The target is a DUF6841 domain-containing protein from Mycobacteriaceae.

Target sequence: MPLDADSVDRWIAEYLGTFAACARGEVDMATLLPYYGVPLIFTSADGVTTVMTDDEAAAVIQSLIDGLRANGYHRTEVLHPEVTMLNSSSAVYRAAMSRRNSQNEEIDCPTVTYIVTDDVAGPRIVLLAAG

Starting nanobody, numbered sequentially along the chain: QLQLQESGPGLVKPSETLSLTCTVSGGSVSSSNSLWGWIRQPPGKGLEWIGHINNIGNTIYNPSLENRVTISVDTSKNQFSLKLSSVTAADTAVYYCARKRFNFLRNQYKEVRGQGTLVTVSS

Structure prediction before any mutation:
Amino acid sequence: MPLDADSVDRWIAEYLGTFAACARGEVDMATLLPYYGVPLIFTSADGVTTVMTDDEAAAVIQSLIDGLRANGYHRTEVLHPEVTMLNSSSAVYRAAMSRRNSQNEEIDCPTVTYIVTDDVAGPRIVLLAAG
Amino acid sequence: QLQLQESGPGLVKPSETLSLTCTVSGGSVSSSNSLWGWIRQPPGKGLEWIGHINNIGNTIYNPSLENRVTISVDTSKNQFSLKLSSVTAADTAVYYCARKRFNFLRNQYKEVRGQGTLVTVSS
Repeated sequence: MPLDADSVDRWIAEYLGTFAACARGEVDMATLLPYYGVPLIFTSADGVTTVMTDDEAAAVIQSLIDGLRANGYHRTEVLHPEVTMLNSSSAVYRAAMSRRNSQNEEIDCPTVTYIVTDDVAGPRIVLLAAG
Repeated sequence: QLQLQESGPGLVKPSETLSLTCTVSGGSVSSSNSLWGWIRQPPGKGLEWIGHINNIGNTIYNPSLENRVTISVDTSKNQFSLKLSSVTAADTAVYYCARKRFNFLRNQYKEVRGQGTLVTVSS
């Protein structure tokens, strides 16, 4: 089935919920990891990280979760989401991501961009840009 | 290197508004992943968080101060500001501006703080 904007929007919402549940210890990394494809690129003003294997991806994502949890990360609230279809196999998802603690207080609110690709194995995030 | 510098009157009369400005250099106040905030330390006491403004203009304030606090950003001057209304002697403190940001290589929140400025409320 080709990607469309509605399916990307729903799929990213599922991903963000799964990410938060994994951060809270309610689901394991094995449940979260299939949302990512390798090669996977993380980019921000701080630099670029490229991972080539599932093990590398799991390590980077766990490090991110640990850093967010050190400040009480509980869930993400999406603000102003936009989906741009590049073609039937790829899309850009961009939103402000309000990260909240368990008292629903905002920790921060970075703008995040995902590149989502889709093939016979289903959609995958292959690039995450913060900022 | 990011630097923050507080400026404003060092003496404020009771019942008036305390007004401070933080000038940002070596970075942009418009950064999409930064929180711009204010902290104070009354004489002989610990640090008290006042509040912050995020990159989309949303503010979060310390509940004990929220009815008297306004934080705003002036992107044209690369500055953000604090207004604290109806001051009393209890508001005498060293005031610091600060930037908090998540570093995506280190996966940690980091804070840069100004040197601080003493504001005295004369009773």

All structures described here, and all gains and losses, are computed rather than measured.

The first mutant carries Tyr109→Phe in the binder's CDR3, and the predicted effect is negative. In the starting design, Tyr109 lies against target Leu68, Asn71, Ile107 and Asp108 and hydrogen-bonds to Asp108. Phenylalanine keeps the ring without the hydroxyl, but the mutant has no reliable modelled pose, so the cause is uncertain. The starting design remains the current lead.

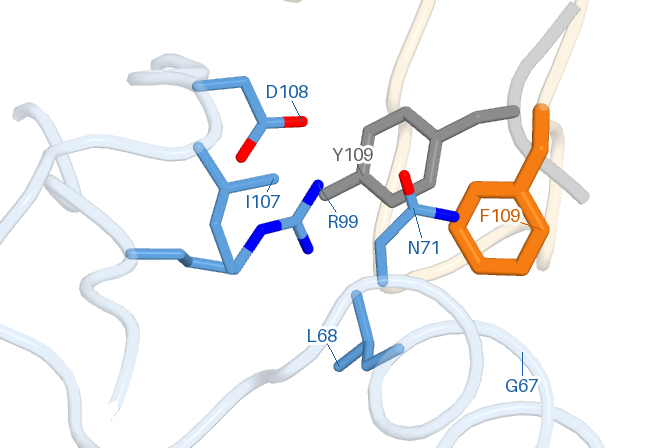
Tyr109→Phe overlaid on the starting pose, with the old side chain gray, the new one orange and target residues, including Leu68, Asn71 and Asp108, blue. Each close-up shows one of several predicted models, with close polar atoms joined by dashes; a bond that most other predictions lack is treated as absent in the text.

Phe104→Ile, also in CDR3, ranks lower than the current lead. The phenyl ring contacts target Ser44, Leu64 and Ala130, while the residue's backbone hydrogen-bonds to target Asp46. The mutant cannot be placed with confidence; a shorter, β-branched side chain may fill this site less well.

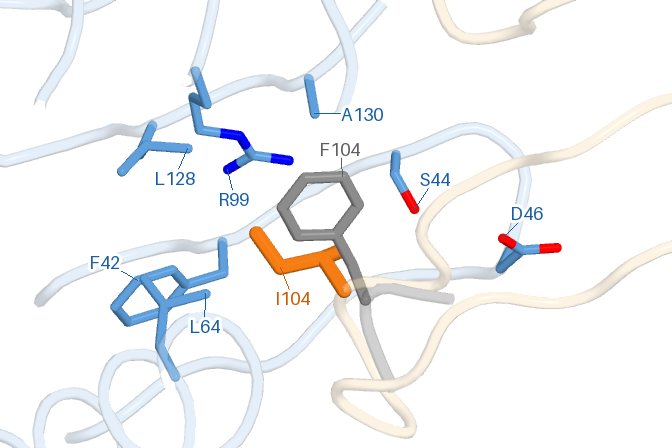
Phe104→Ile beside target Ser44, Asp46, Leu64 and Ala130.

Together, Asn33→Ile in CDR1 and Asn55→Trp in CDR2 are predicted to weaken binding. Binder Asn33 rests on target Pro110, and binder Asn55 hydrogen-bonds to the backbone of target Cys109. Both small amides give way to more hydrophobic groups, but neither mutation can be blamed individually, and the new geometry is unresolved.

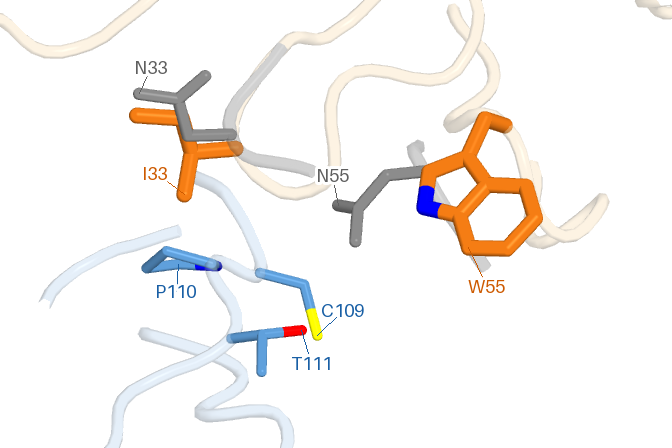
Asn33→Ile and Asn55→Trp overlaid on the starting pose near target Cys109, Pro110 and Thr111.

The calculation disfavors the binder mutation Tyr109→His. Histidine offers a smaller, more polar ring, which may struggle to span the surface from target Leu68 to Asp108 as tyrosine does. No dependable pose is available to check this.

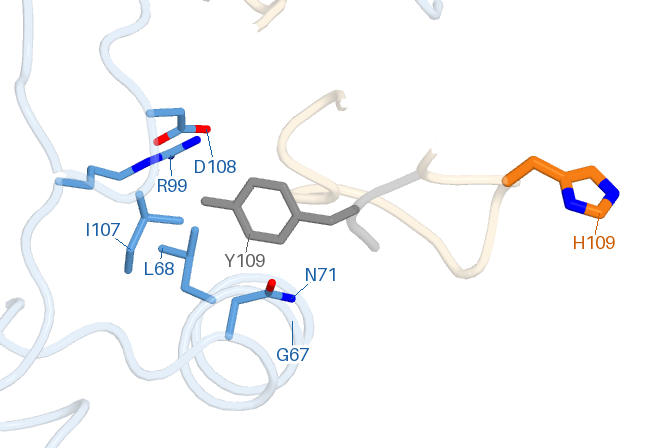
Tyr109→His superposed on the starting pose beside target Leu68, Asn71, Ile107 and Asp108.

With Phe102→Leu in CDR3, the modelled interface deteriorates. Binder Phe102 covers Leu64, Gly67 and Leu68 on a target helix. Glycine leaves a shallow hollow that plausibly suits a flat ring better than a branched chain, although the leucine's own contacts cannot be assigned.

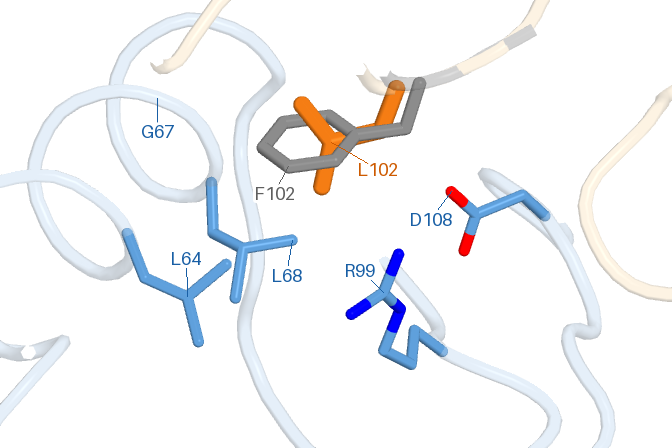
Phe102→Leu next to target Leu64, Gly67 and Leu68.

The binder mutation Phe104→Tyr is predicted to strengthen binding greatly. Tyrosine preserves the packing against target Ser44, Leu64 and Ala130 and the backbone hydrogen bond to target Asp46. It also reaches target Phe42 and hydrogen-bonds to target Arg99, which suggests that this largely nonpolar site has a polar partner well placed for a ring hydroxyl. Binder Asn103 and Tyr109 lose their packing against target Asp46 and Leu68, respectively, apparently an affordable cost. This mutant becomes the current lead.

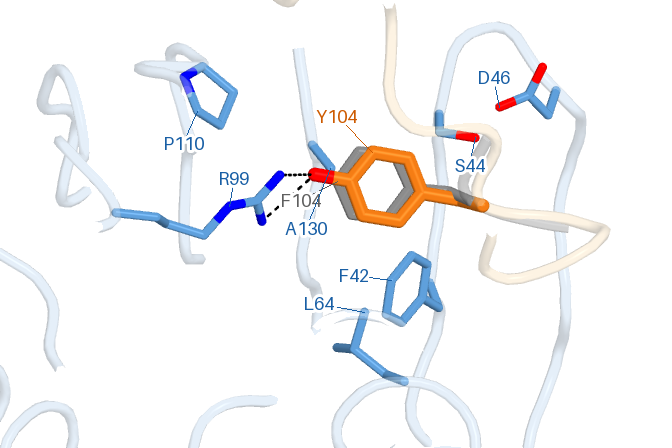
Phe104→Tyr among target Phe42, Ser44, Leu64, Arg99 and Ala130.

The CDR3 double mutant Asn103→Met, Tyr109→Asn ranks far lower. In the current lead, binder Asn103 hydrogen-bonds to target Asp46, and binder Tyr109 contacts target Asn71, Ile107 and Asp108. Methionine has no side-chain donor, and asparagine lacks the reach and surface of a ring. Either loss could matter, and the model gives no trustworthy arrangement.

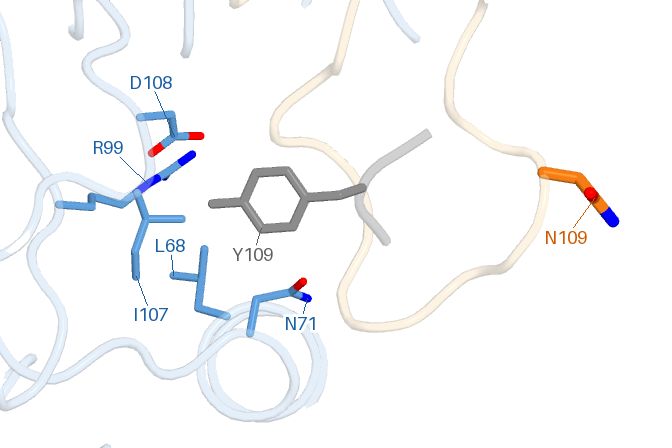
Tyr109→Asn laid onto the current lead's pose near target Asn71, Ile107 and Asp108.

On its own, Tyr109→Ala in the binder has a strongly negative predicted effect. A methyl group is unlikely to replace the ring's packing against target Asn71, Ile107 and Asp108, and it cannot hydrogen-bond to Asp108. Although the pose is uncertain, this single mutation points to a need for a large side chain here.

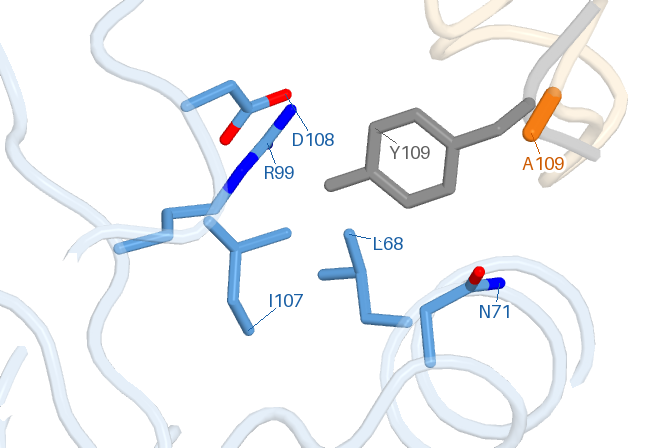
Tyr109→Ala laid onto the current lead's pose beside target Leu68, Asn71 and Asp108.

Combining His52→Tyr in CDR2 with Tyr104→Ile in CDR3 is heavily disfavored. Binder His52 only grazes target Glu106 and Ile107, whereas binder Tyr104 packs extensively and bonds to target Arg99. Removal of that tyrosine is the likelier cause, given the earlier result with isoleucine, but the mutant has no well-defined pose and a contribution from position 52 cannot be excluded.

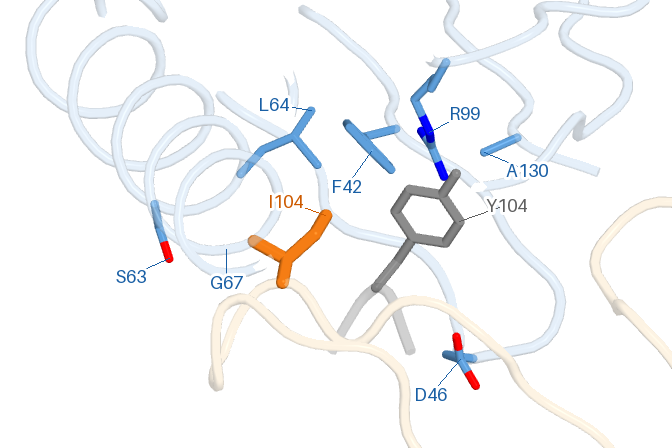
Tyr104→Ile overlaid on the current lead's pose among target Phe42, Leu64, Arg99 and Ala130.

Asn107→Lys in CDR3 is predicted to weaken binding. Asparagine both touches and hydrogen-bonds to target Ser63; lysine lies along Ser63 and Leu64 without that bond. Binder Tyr104 also loses contact with target Phe42. Elsewhere, binder Asn58 gains a hydrogen bond to target Glu106, and binder Asn103 and Tyr109 recover their packing against target Asp46 and Leu68. These gains seem not to compensate, suggesting that the short amide better suits this part of the helix.

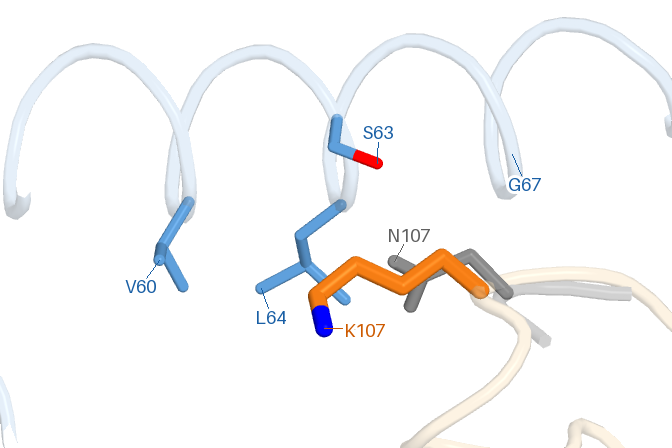
Asn107→Lys alongside target Val60, Ser63, Leu64 and Gly67.

The modelled interface deteriorates sharply when the binder carries Ile60→Val and Tyr104→Pro. Valine shortens a CDR2 side chain that leans on target Glu106. Proline removes the aromatic ring, its hydroxyl and the backbone NH, so it could disrupt the packing and the bonds to target Arg99 and Asp46 at once. This remains an inference, since the mutations come together and yield no credible pose.

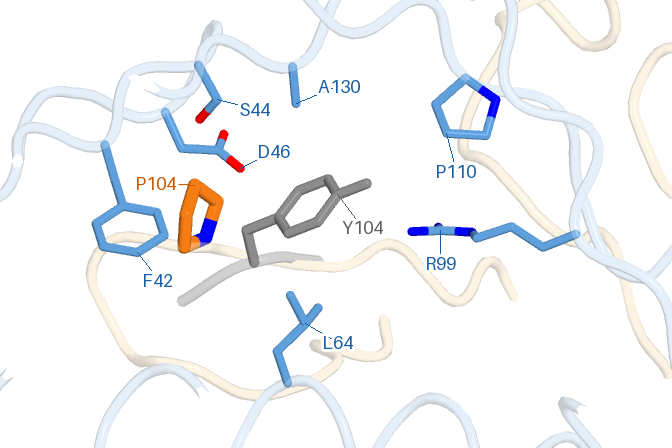
Tyr104→Pro with target Phe42, Ser44, Asp46 and Arg99.

Tyr109→Phe, now made in the binder carrying Tyr104, ranks higher. Phenylalanine gives up the hydrogen bond to target Asp108 but still packs against Asn71, Ile107 and Asp108, and adds target Leu68. New hydrogen bonds join the backbones of binder Ser32 and target Thr111, binder Asn55 to Thr111, and binder His52 to target Glu106, while binder Asn33 leaves target Pro110. The same mutation is disfavored in the starting design, so the benefit may reflect how the loops settle together in this background. The mutant becomes the current lead.

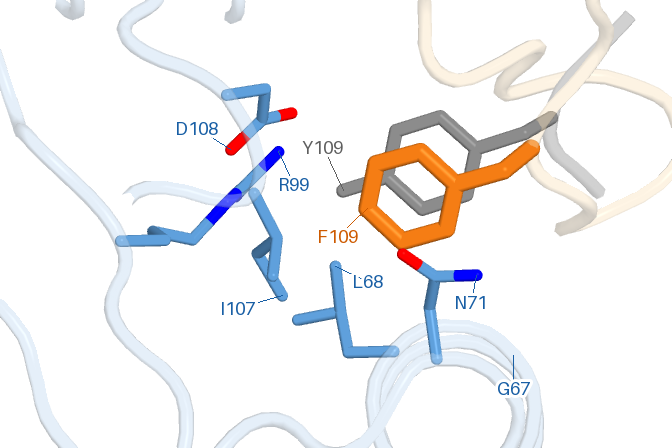
Tyr109→Phe beside target Leu68, Asn71, Ile107 and Asp108.

For Asn55→Phe in CDR2, the predicted effect is strongly negative. The ring contacts target Ala96 but forfeits the hydrogen bond to target Thr111. Also lost are the backbone bond from binder Ser32 to Thr111, the contact of binder Asn33 with target Gly131, and the bond from binder Lys100 to target Asn71. A bulky group here may push the neighboring CDR1 away from the target strand.

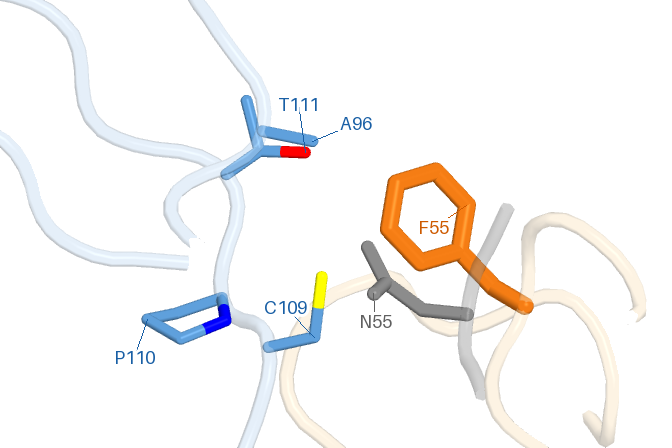
Asn55→Phe near target Ala96, Cys109, Pro110 and Thr111.

The CDR3 pair Arg101→Lys and Asn103→Ser ranks far below the current lead. Both original residues engage target Asp46, arginine through a salt bridge and asparagine through a hydrogen bond. The replacements conserve charge and polarity, so reach and bonding geometry probably matter. The mutant's placement is unreliable, and the two effects cannot be separated.

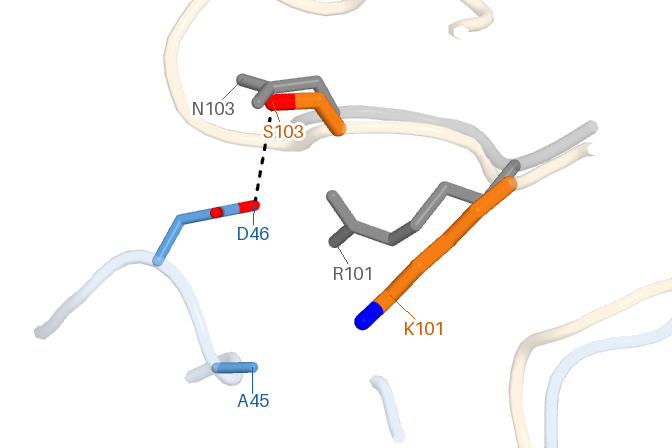
Arg101→Lys and Asn103→Ser next to target Ala45 and Asp46.

The binder double mutant Ile60→Tyr, Phe109→Tyr is favored by the calculation. Tyr60 keeps the packing against target Glu106 and adds a hydrogen bond to it. The restored Tyr109 retains the phenylalanine's contacts and hydrogen-bonds to target Arg99 and Asp108. Binder Ile56 gains contact with target Cys109, while binder Lys100 loses its bond to target Asn71. Both hydroxyls appear to find charged partners, though neither can be credited alone. Both mutations are kept.

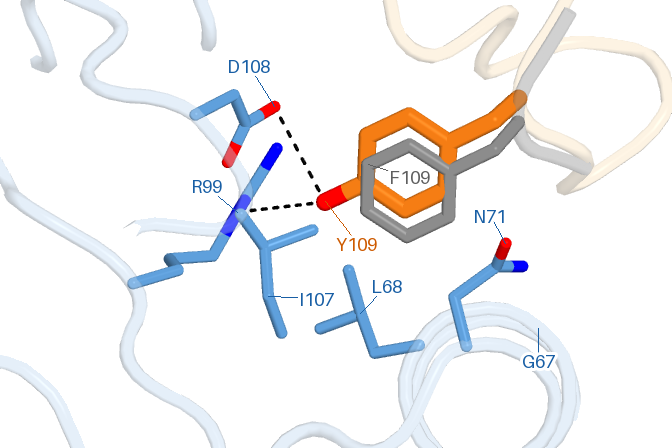
Phe109→Tyr among target Leu68, Asn71, Arg99 and Asp108.

This last mutant is the best of the series, ranking far above the starting design with a confidently predicted interface. Because position 109 returns to tyrosine, its net mutations are Ile60→Tyr and Phe104→Tyr.

Final sequence: QLQLQESGPGLVKPSETLSLTCTVSGGSVSSSNSLWGWIRQPPGKGLEWIGHINNIGNTYYNPSLENRVTISVDTSKNQFSLKLSSVTAADTAVYYCARKRFNYLRNQYKEVRGQGTLVTVSS

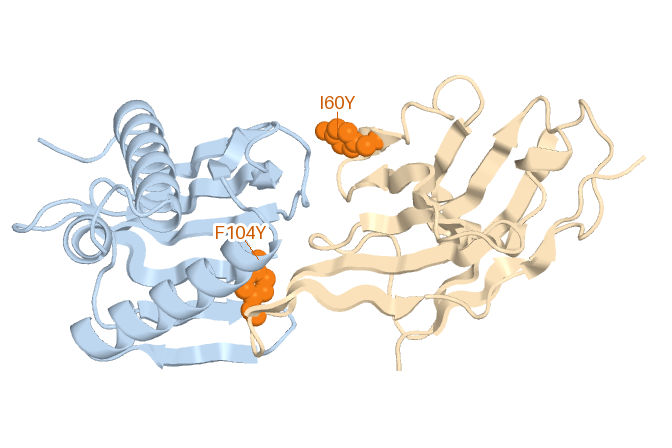
The final complex, with the target pale blue, the binder pale orange and the changed side chains, Tyr60 and Tyr104, as orange spheres.

Against this target, the predictions favor a binder built around aromatic residues in CDR3. Phe102 covers the target helix at Leu64, Gly67 and Leu68. Position 104 does best with tyrosine, which packs among target Phe42, Ser44, Leu64 and Ala130 and bonds to Arg99. Position 109 calls for a large ring against target Asn71, Ile107 and Asp108, with the choice between tyrosine and phenylalanine depending on the rest of the binder.

Around these rings, the favored designs place polar side chains of suitable length: binder Arg101 and Asn103 at target Asp46, binder Asn107 at target Ser63, binder Asn55 at target Thr111, and binder Asn54 and possibly Tyr60 at target Glu106. The calculations argue against smaller or nonaromatic residues at binder positions 102, 104 and 109, a bulky ring at 55, lysine at 107, and shortening both partners of target Asp46 together.